Designing a nanobody against a YdhG-like domain-containing protein

The site on this Terrabacteria protein is mostly helical, and it mixes greasy side chains with charged and polar ones. A binder has to cover the nonpolar surface while finding partners for any polar groups it shuts off from water.

Target sequence: MATSNIDDYIAAQAESLQPVLQKIRQTIRAAAPDATEKISYGMPTFWQGTNLIHFAAFKNHIGIYPGGRAPAVFADRLKNYKTSKGTIQLPFDQPIDYQLISDIVVWRLAQQTTGGYSA

Starting nanobody: QVQLVESGGGLVQAGGSLRLSCAASRRISDLYTMAWFRQAPGKEREFVAKIYLRFPLETYGDSVKGRFTISRDKGKNTVYLQMDSLKPEDTAVYYCAAASGPSYGDNEEDYDYWGQGTQVTVSS

Folding the sequences together gives this model.
């Protein structure tokens, strides 16, 4: 799918998912008000100096891609979610935890401002 | 509304150590960030250290990096500043600050709540 922006990506999803995807987008935008939106890897992406976070809709979950260290940093809050390196799955059979998404974005940005180092 | 109370200040010889505490009147899990600032006589308030309360990240001002450590007690509403290798230039009133939203900068205006301060005096 060659969507060019997040609006077109969301409009292509099932009507029932569009409000959730818009709320995820708004949550990320509020946490990262200087980030720009784009499509990367076929997914909604927020960029601020680097790719900050991606998200996408799948059949039974939302995929969140905040970078490879996030699952370890947030492990206590992710114990009931499926995770892998750089990936968090938020299943539709549970309410979406928008505060978790917000905290992950803030953590990503705070890492940039505190060190600029890629440790 | 959050009240912050600092303690642990005092007089110490250069090269010594002190540990400051900041007790919050409510659970610190309801806050996003807590920080220490300091103000020496005739100077502006200076950022010392910051701790994020929703994930493990701490930052330090350049003048204290490697000598000071900010930490928190997971079971209590308290943040600490361990100050090692103290210098006379560290003499100041130390203030605890807190914010309910994220703070990416090291500025006074990023914080919503402030304590009254505790005096630290480092003699040469």
């Amino acid at each position: 799918m060659a969507t060019s922006n997040i609006d077109d990506y969301i409009a292509a999803q099932a009507e029932s998912l569009q409000p959730v995807l818009q709320k995820i987008r708004q949550t990320i935008r509020a946490a990262a008000p200087d980030a720009t939106e784009k499509i990367s890897y076929g997914m909604p992406t927020f960029w601020q100096g680097t790719n900050l976070i991606h998200f996408a809709a799948f059949k039974n979950h939302i995929g969140i891609y905040p970078g490879g260290r996030a699952p370890a940093v947030f492990a206590d809050r992710l114990k009931n979610y499926k995770t892998s390196k750089g990936t968090i799955q938020l299943p539709f059979d549970q309410p979406i935890d928008y505060q978790l998404i917000s905290d992950i974005v803030v953590w990503r940005l705070a890492q940039q401002t505190t060190g600029g180092y890629s440790a | 509304q959050v009240q912050l109370v600092e303690s642990g200040g005092g007089l110490v010889q250069a090269g010594g150590s002190l540990r400051l505490s900041c007790a919050a009147s409510r659970r610190i899990s309801d806050l996003y960030t807590m920080a220490w600032f300091r103000q020496a006589p005739g100077k502006e308030r200076e950022f010392v250290a910051k701790i994020y309360l929703r994930f493990p990240l701490e930052t330090y001002g350049d003048s204290v990096k490697g000598r000071f450590t900010i930490s928190r007690d997971k079971g209590k509403n308290t943040v600490y500043l361990q100050m090692d290798s103290l210098k006379p230039e560290d003499t100041a009133v130390y203030y605890c600050a807190a914010a309910s939203g994220p703070s990416y900068g090291d500025n006074e205006e990023d914080y919503d709540y402030w304590g009254q301060g505790t005096q630290v005096t480092v003699s040469s």

Residues are numbered sequentially along each chain, not by an antibody scheme. The structures and binding effects here are a prediction model's plausible guesses, and none has been measured.

At the start, binder Phe55 in CDR2 rests on target Phe74, Val106 and Trp107. Binder Tyr32 in CDR1 and Arg54 in CDR2 both bond to target Asp103, while binder Tyr104 in CDR3 covers target Val106 and Leu109 and hydrogen-bonds to the target's Ala31 backbone. All edits are in the binder. Each design is built on and compared with the working design, the best so far, which changes only when stated.

1. Problem: What follows from L31F, S100D and Y111F? Solution: Predicted binding is weaker. None of these CDR1 and CDR3 positions touches the target steadily, before or after, so contacts do not explain the loss.

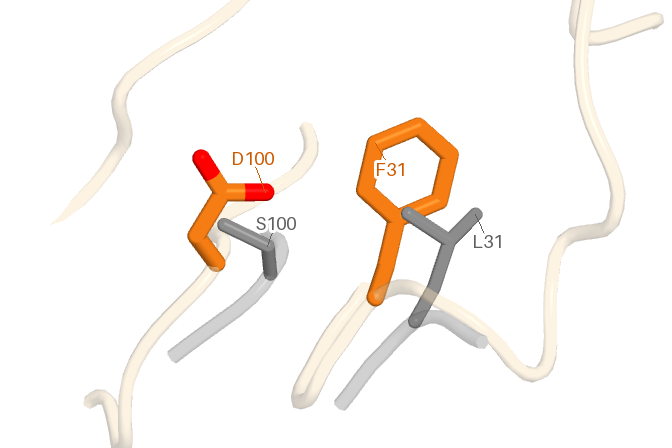
L31F and S100D, with old side chains gray and new ones orange; target residues, blue in these close-ups, are too distant to appear. Each close-up shows one of several predicted models, with close polar atoms joined by dashes; some don't hold up in repeat predictions, and the text doesn't count them.

2. Problem: How do Y32M, F55L and P56T fare? Solution: Predicted binding is much weaker, and the model cannot place the binder reliably. Methionine lacks the hydroxyl that bonds to target Asp103, leucine offers the target's aromatic patch less surface, and threonine replaces the proline resting on target Val73. Any of these could contribute.

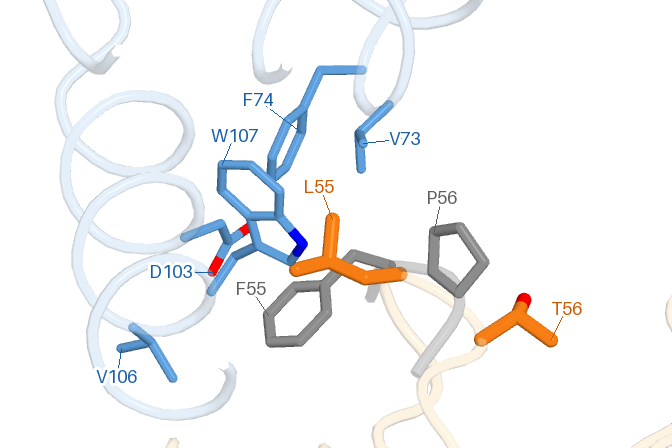
F55L and P56T, laid onto the earlier pose, beside target Val73, Phe74 and Trp107.

3. Problem: What happens with P102S, G105Y and E108P in CDR3? Solution: The prediction is for far weaker binding, with no dependable pose. Only binder Pro102 had a steady contact, on target Val106. Changing proline and glycine positions may disturb the loop's shape.

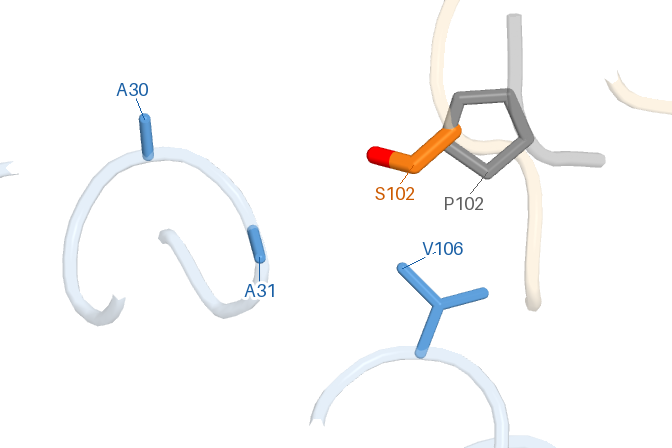
P102S near target Ala30, Ala31 and Val106.

4. Problem: What do L31F, G105K and D106T do? Solution: Predicted binding is stronger, and this becomes the working design. No edited residue contacts the target steadily, but binder Phe55 now packs on target Asp103, and the binder's Tyr104 backbone hydrogen-bonds to target Thr113. The benefit may be indirect.

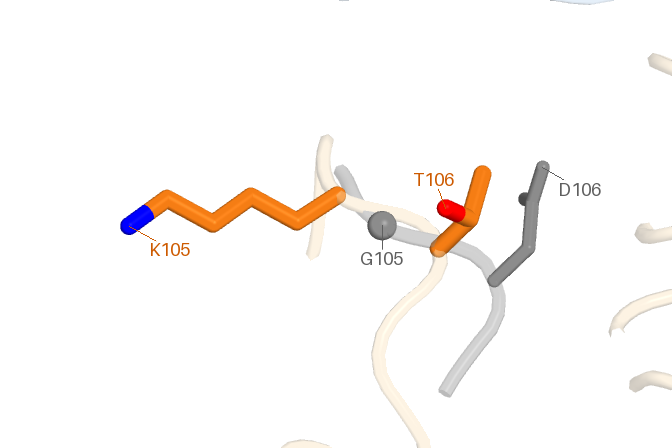
G105K and D106T, with no target residue near enough to draw.

5. Problem: How do R54E, S103M and Y104K compare? Solution: Predicted binding is much weaker, and the pose is uncertain. Binder Arg54 formed a salt bridge with target Asp103, which glutamate would probably repel. Lysine also replaces the ring covering target Leu109, while binder position 103 had no steady contact.

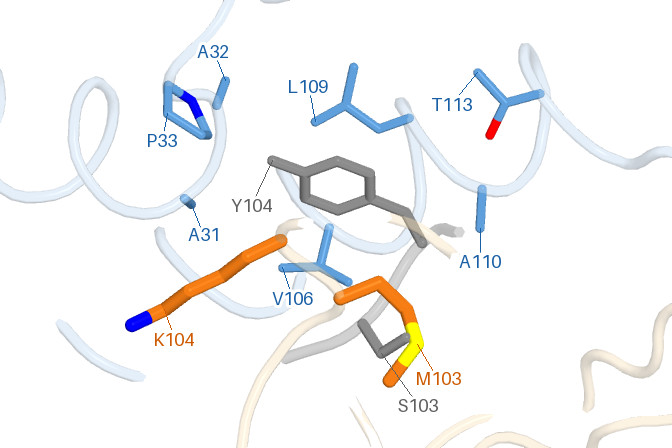
Y104K and S103M, laid onto the earlier pose, near target Val106, Leu109 and Thr113.

6. Problem: What comes of Y52F, P56V and Y104I? Solution: Binding is predicted to be weaker. Binder Phe52 in CDR2 still packs on target Ala110, but valine drops the contact with target Val73. Isoleucine covers target Val106 and Leu109 without the backbone bond to Thr113. The lost contacts may outweigh the added packing.

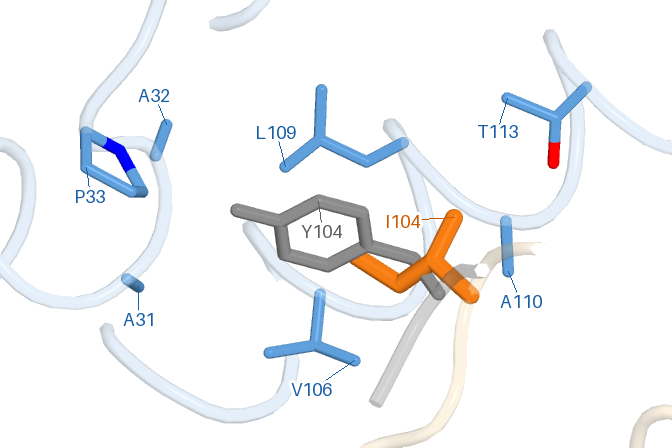
Y104I beside target Val106, Leu109 and Thr113.

7. Problem: What follows from Y32R, R54K and Y104F? Solution: Predicted binding is far weaker. In a shifted pose, binder Arg32 bonds to target Ser102 and Asp103, but binder Lys54 makes no salt bridge. Phenylalanine packs on target Val106, Leu109 and Ala110, trading the Thr113 bond for one to Ala31. Relocating the salt bridge does not appear to compensate for the other changes.

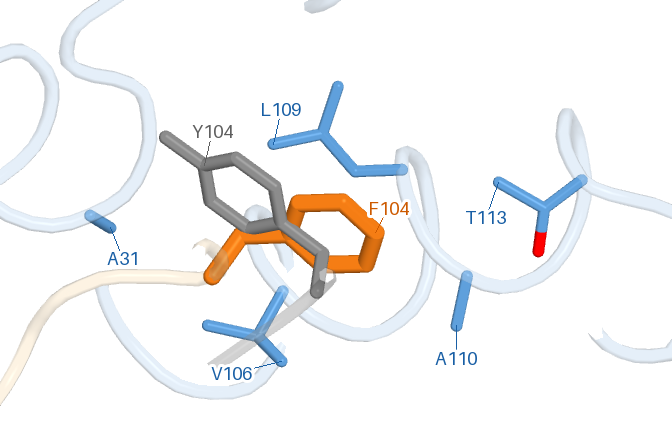
Y104F, with the old binder laid onto the new pose, near target Ala31, Leu109 and Ala110.

8. Problem: How do T33A, S100D and E108P fare? Solution: Predicted binding is essentially unchanged, so the edits are not kept. None touches the target steadily, yet the pose moves. Binder Leu57, Tyr104 and Lys105 gain contacts with target Trp107, Gln48 and Asp34 respectively, while binder Pro102 leaves target Val106. New contacts need not bring a net gain.

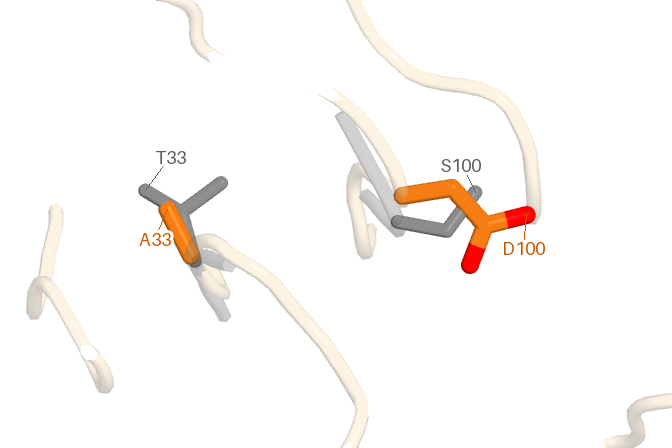
T33A and S100D, with no target residue within drawing range.

9. Problem: What happens with F55I, S103N and Y104L? Solution: Much weaker binding is predicted, and no trustworthy pose emerges. Binder position 103 had no steady contact, so the likelier cause is replacing two rings with branched chains that may fit target Phe74, Trp107 and Leu109 less well.

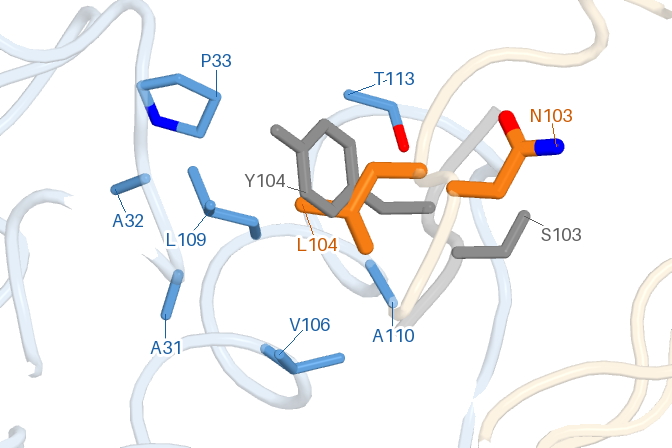
Y104L and S103N near target Val106, Leu109 and Thr113.

10. Problem: What do Y52H, P102L and Y104H do? Solution: Predicted binding becomes far weaker. The pose shifts, and binder His52 only grazes target Ala110. Leucine adds packing on target Ala31, and binder His104 keeps the bond to target Thr113. Histidine may be too small and polar at binder position 52.

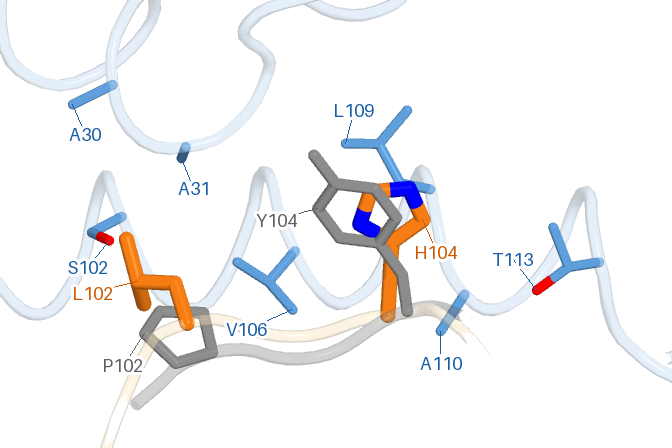
Y104H and P102L near target Ala31, Val106 and Leu109.

11. Problem: How do R54K, P102H and Y104W compare? Solution: They give weaker predicted binding. The pose moves, with histidine still on target Val106 and tryptophan reaching target Ala31 and Pro33. Lysine again forms no salt bridge with target Asp103, suggesting that arginine's reach and shape matter alongside its charge.

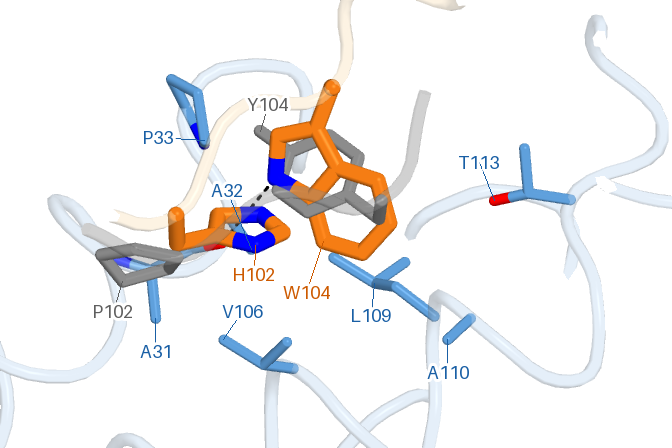
Y104W and P102H beside target Ala31, Pro33 and Val106.

12. Problem: What comes of Y52K, L57R and T59S in CDR2? Solution: Predicted binding is much weaker, with no reliable placement. Two charges replace side chains that packed on target Ala110, whose methyl group cannot pair with either. Serine also trims the residue resting on target Thr114.

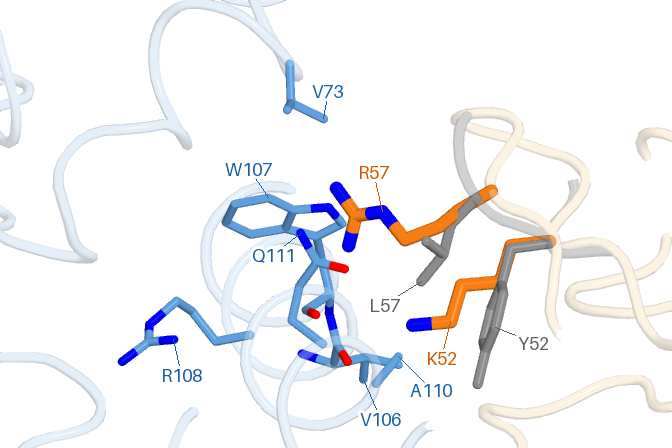
L57R and Y52K, laid onto the earlier pose, near target Trp107, Ala110 and Gln111.

13. Problem: What follows from T33A, L53F and L57F? Solution: Binding is predicted to be stronger, making this the working design. Binder Phe57 spans target Ala110 and Gln111, while the other edited residues make no steady contact. Binder Pro102 leaves target Val106, but binder Tyr104 gains a hydrogen bond and Lys105 a salt bridge, both with target Asp34. No single edit can be credited.

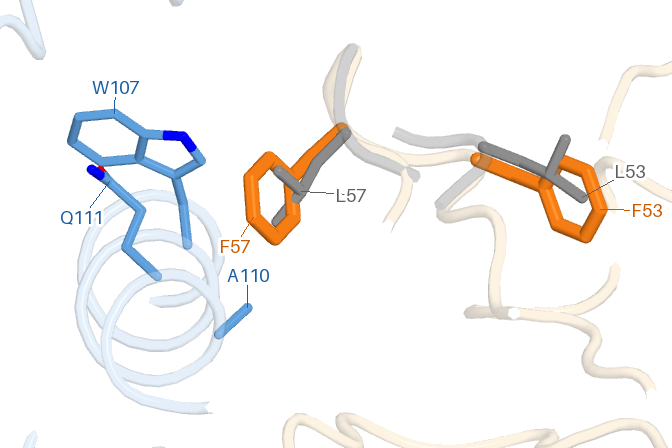
L57F and L53F near target Trp107, Ala110 and Gln111.

14. Problem: How do F57L, A99Q and Y111F fare? Solution: Predicted binding is stronger, and these edits enter the working design. The restored leucine touches both target Ala110 and Gln111, so a ring seems unnecessary there. Neither CDR3 edit makes steady contact, leaving the gain unexplained.

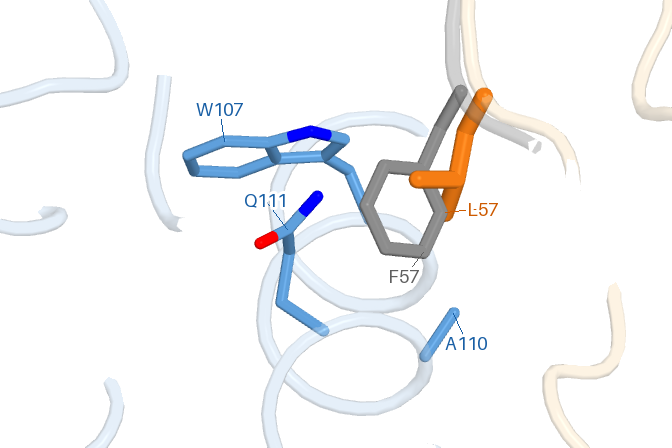
F57L beside target Trp107, Ala110 and Gln111.

15. Problem: What happens with R54A, L57T and S103M? Solution: The prediction is for weaker binding. Alanine gives up the salt bridge to target Asp103 and the packing on target Gln99. Threonine only brushes target Ala110 and Gln111, and methionine, like serine, hardly reaches target Val106. The two shortened side chains probably account for the loss.

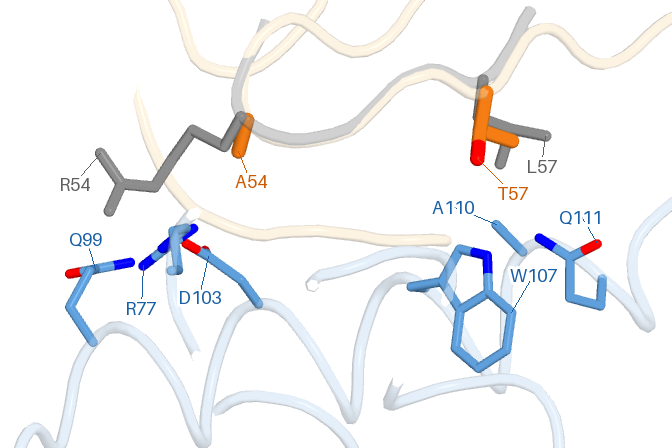
R54A and L57T near target Arg77, Asp103, Ala110 and Gln111.

16. Problem: What do Y32W, F55L and Y104G do? Solution: Predicted binding is far weaker, and the model settles on no clear pose. Glycine removes a side chain that hydrogen-bonded to target Asp34 and Gln48 and covered Leu109. The hydroxyl facing target Asp103 and the ring on target Trp107 also go, so the likely causes cannot be separated.

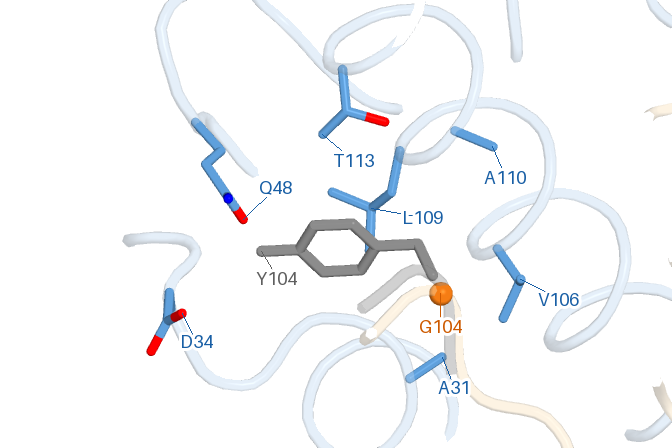
Y104G near target Asp34, Gln48 and Leu109.

17. Problem: How do Y32E, L57M and Y104T compare? Solution: Much weaker binding is predicted. The pose shifts, and glutamate sits close to target Asp103, where like charges probably repel. Threonine retains nonpolar packing but loses the bonds to target Asp34 and Gln48. Methionine preserves leucine's contacts.

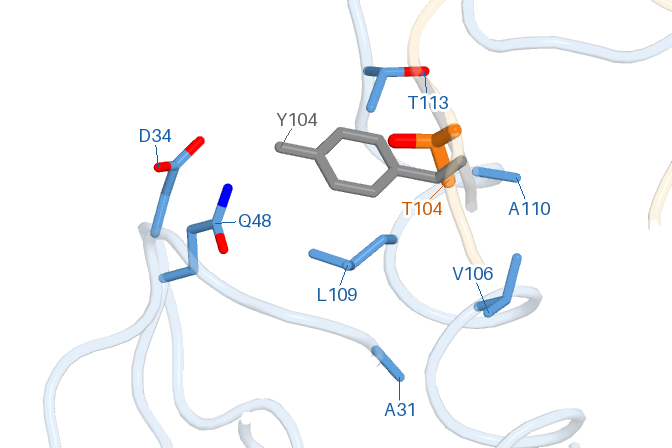
Y104T beside target Asp34, Gln48 and Leu109.

Design 14 is the best overall, with a confidently modelled interface and much stronger predicted binding than the start. It carries L31F, T33A, L53F, A99Q, G105K, D106T and Y111F.

Final sequence: QVQLVESGGGLVQAGGSLRLSCAASRRISDFYAMAWFRQAPGKEREFVAKIYFRFPLETYGDSVKGRFTISRDKGKNTVYLQMDSLKPEDTAVYYCAAQSGPSYKTNEEDFDYWGQGTQVTVSS

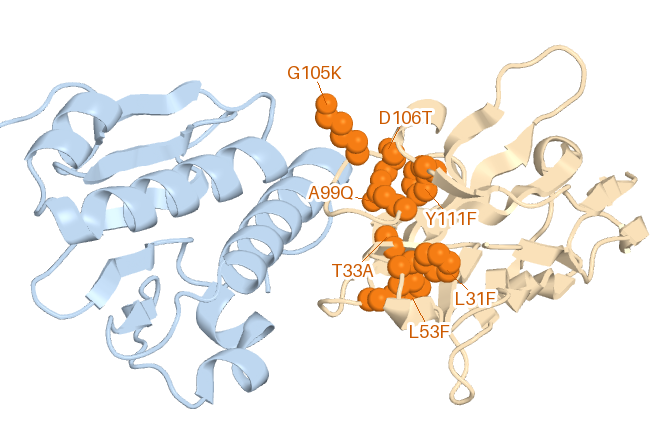
The final complex, with the target pale blue, the binder pale orange and side chains that differ from the start as orange spheres.

What does this target want? Because edits came in groups, individual preferences remain inferences. The predictions favor binder Phe55 against target Phe74, Val106 and Trp107, with binder Tyr32 and Arg54 bonding to target Asp103. They favor binder Tyr52 and an uncharged, hydrophobic residue such as Leu57 over target Ala110. Binder Tyr104 supplies a ring for target Leu109 and a hydroxyl for Asp34 and Gln48, while binder Lys105 pairs with target Asp34. Binder Thr59 and framework Lys65 complete the interface at target Thr114.

The predictions disfavor acidic residues beside target Asp103, charges over target Ala110, and replacing Arg54 or the binder's original contacting aromatics. The gains come with those residues left intact and the positions around them varied.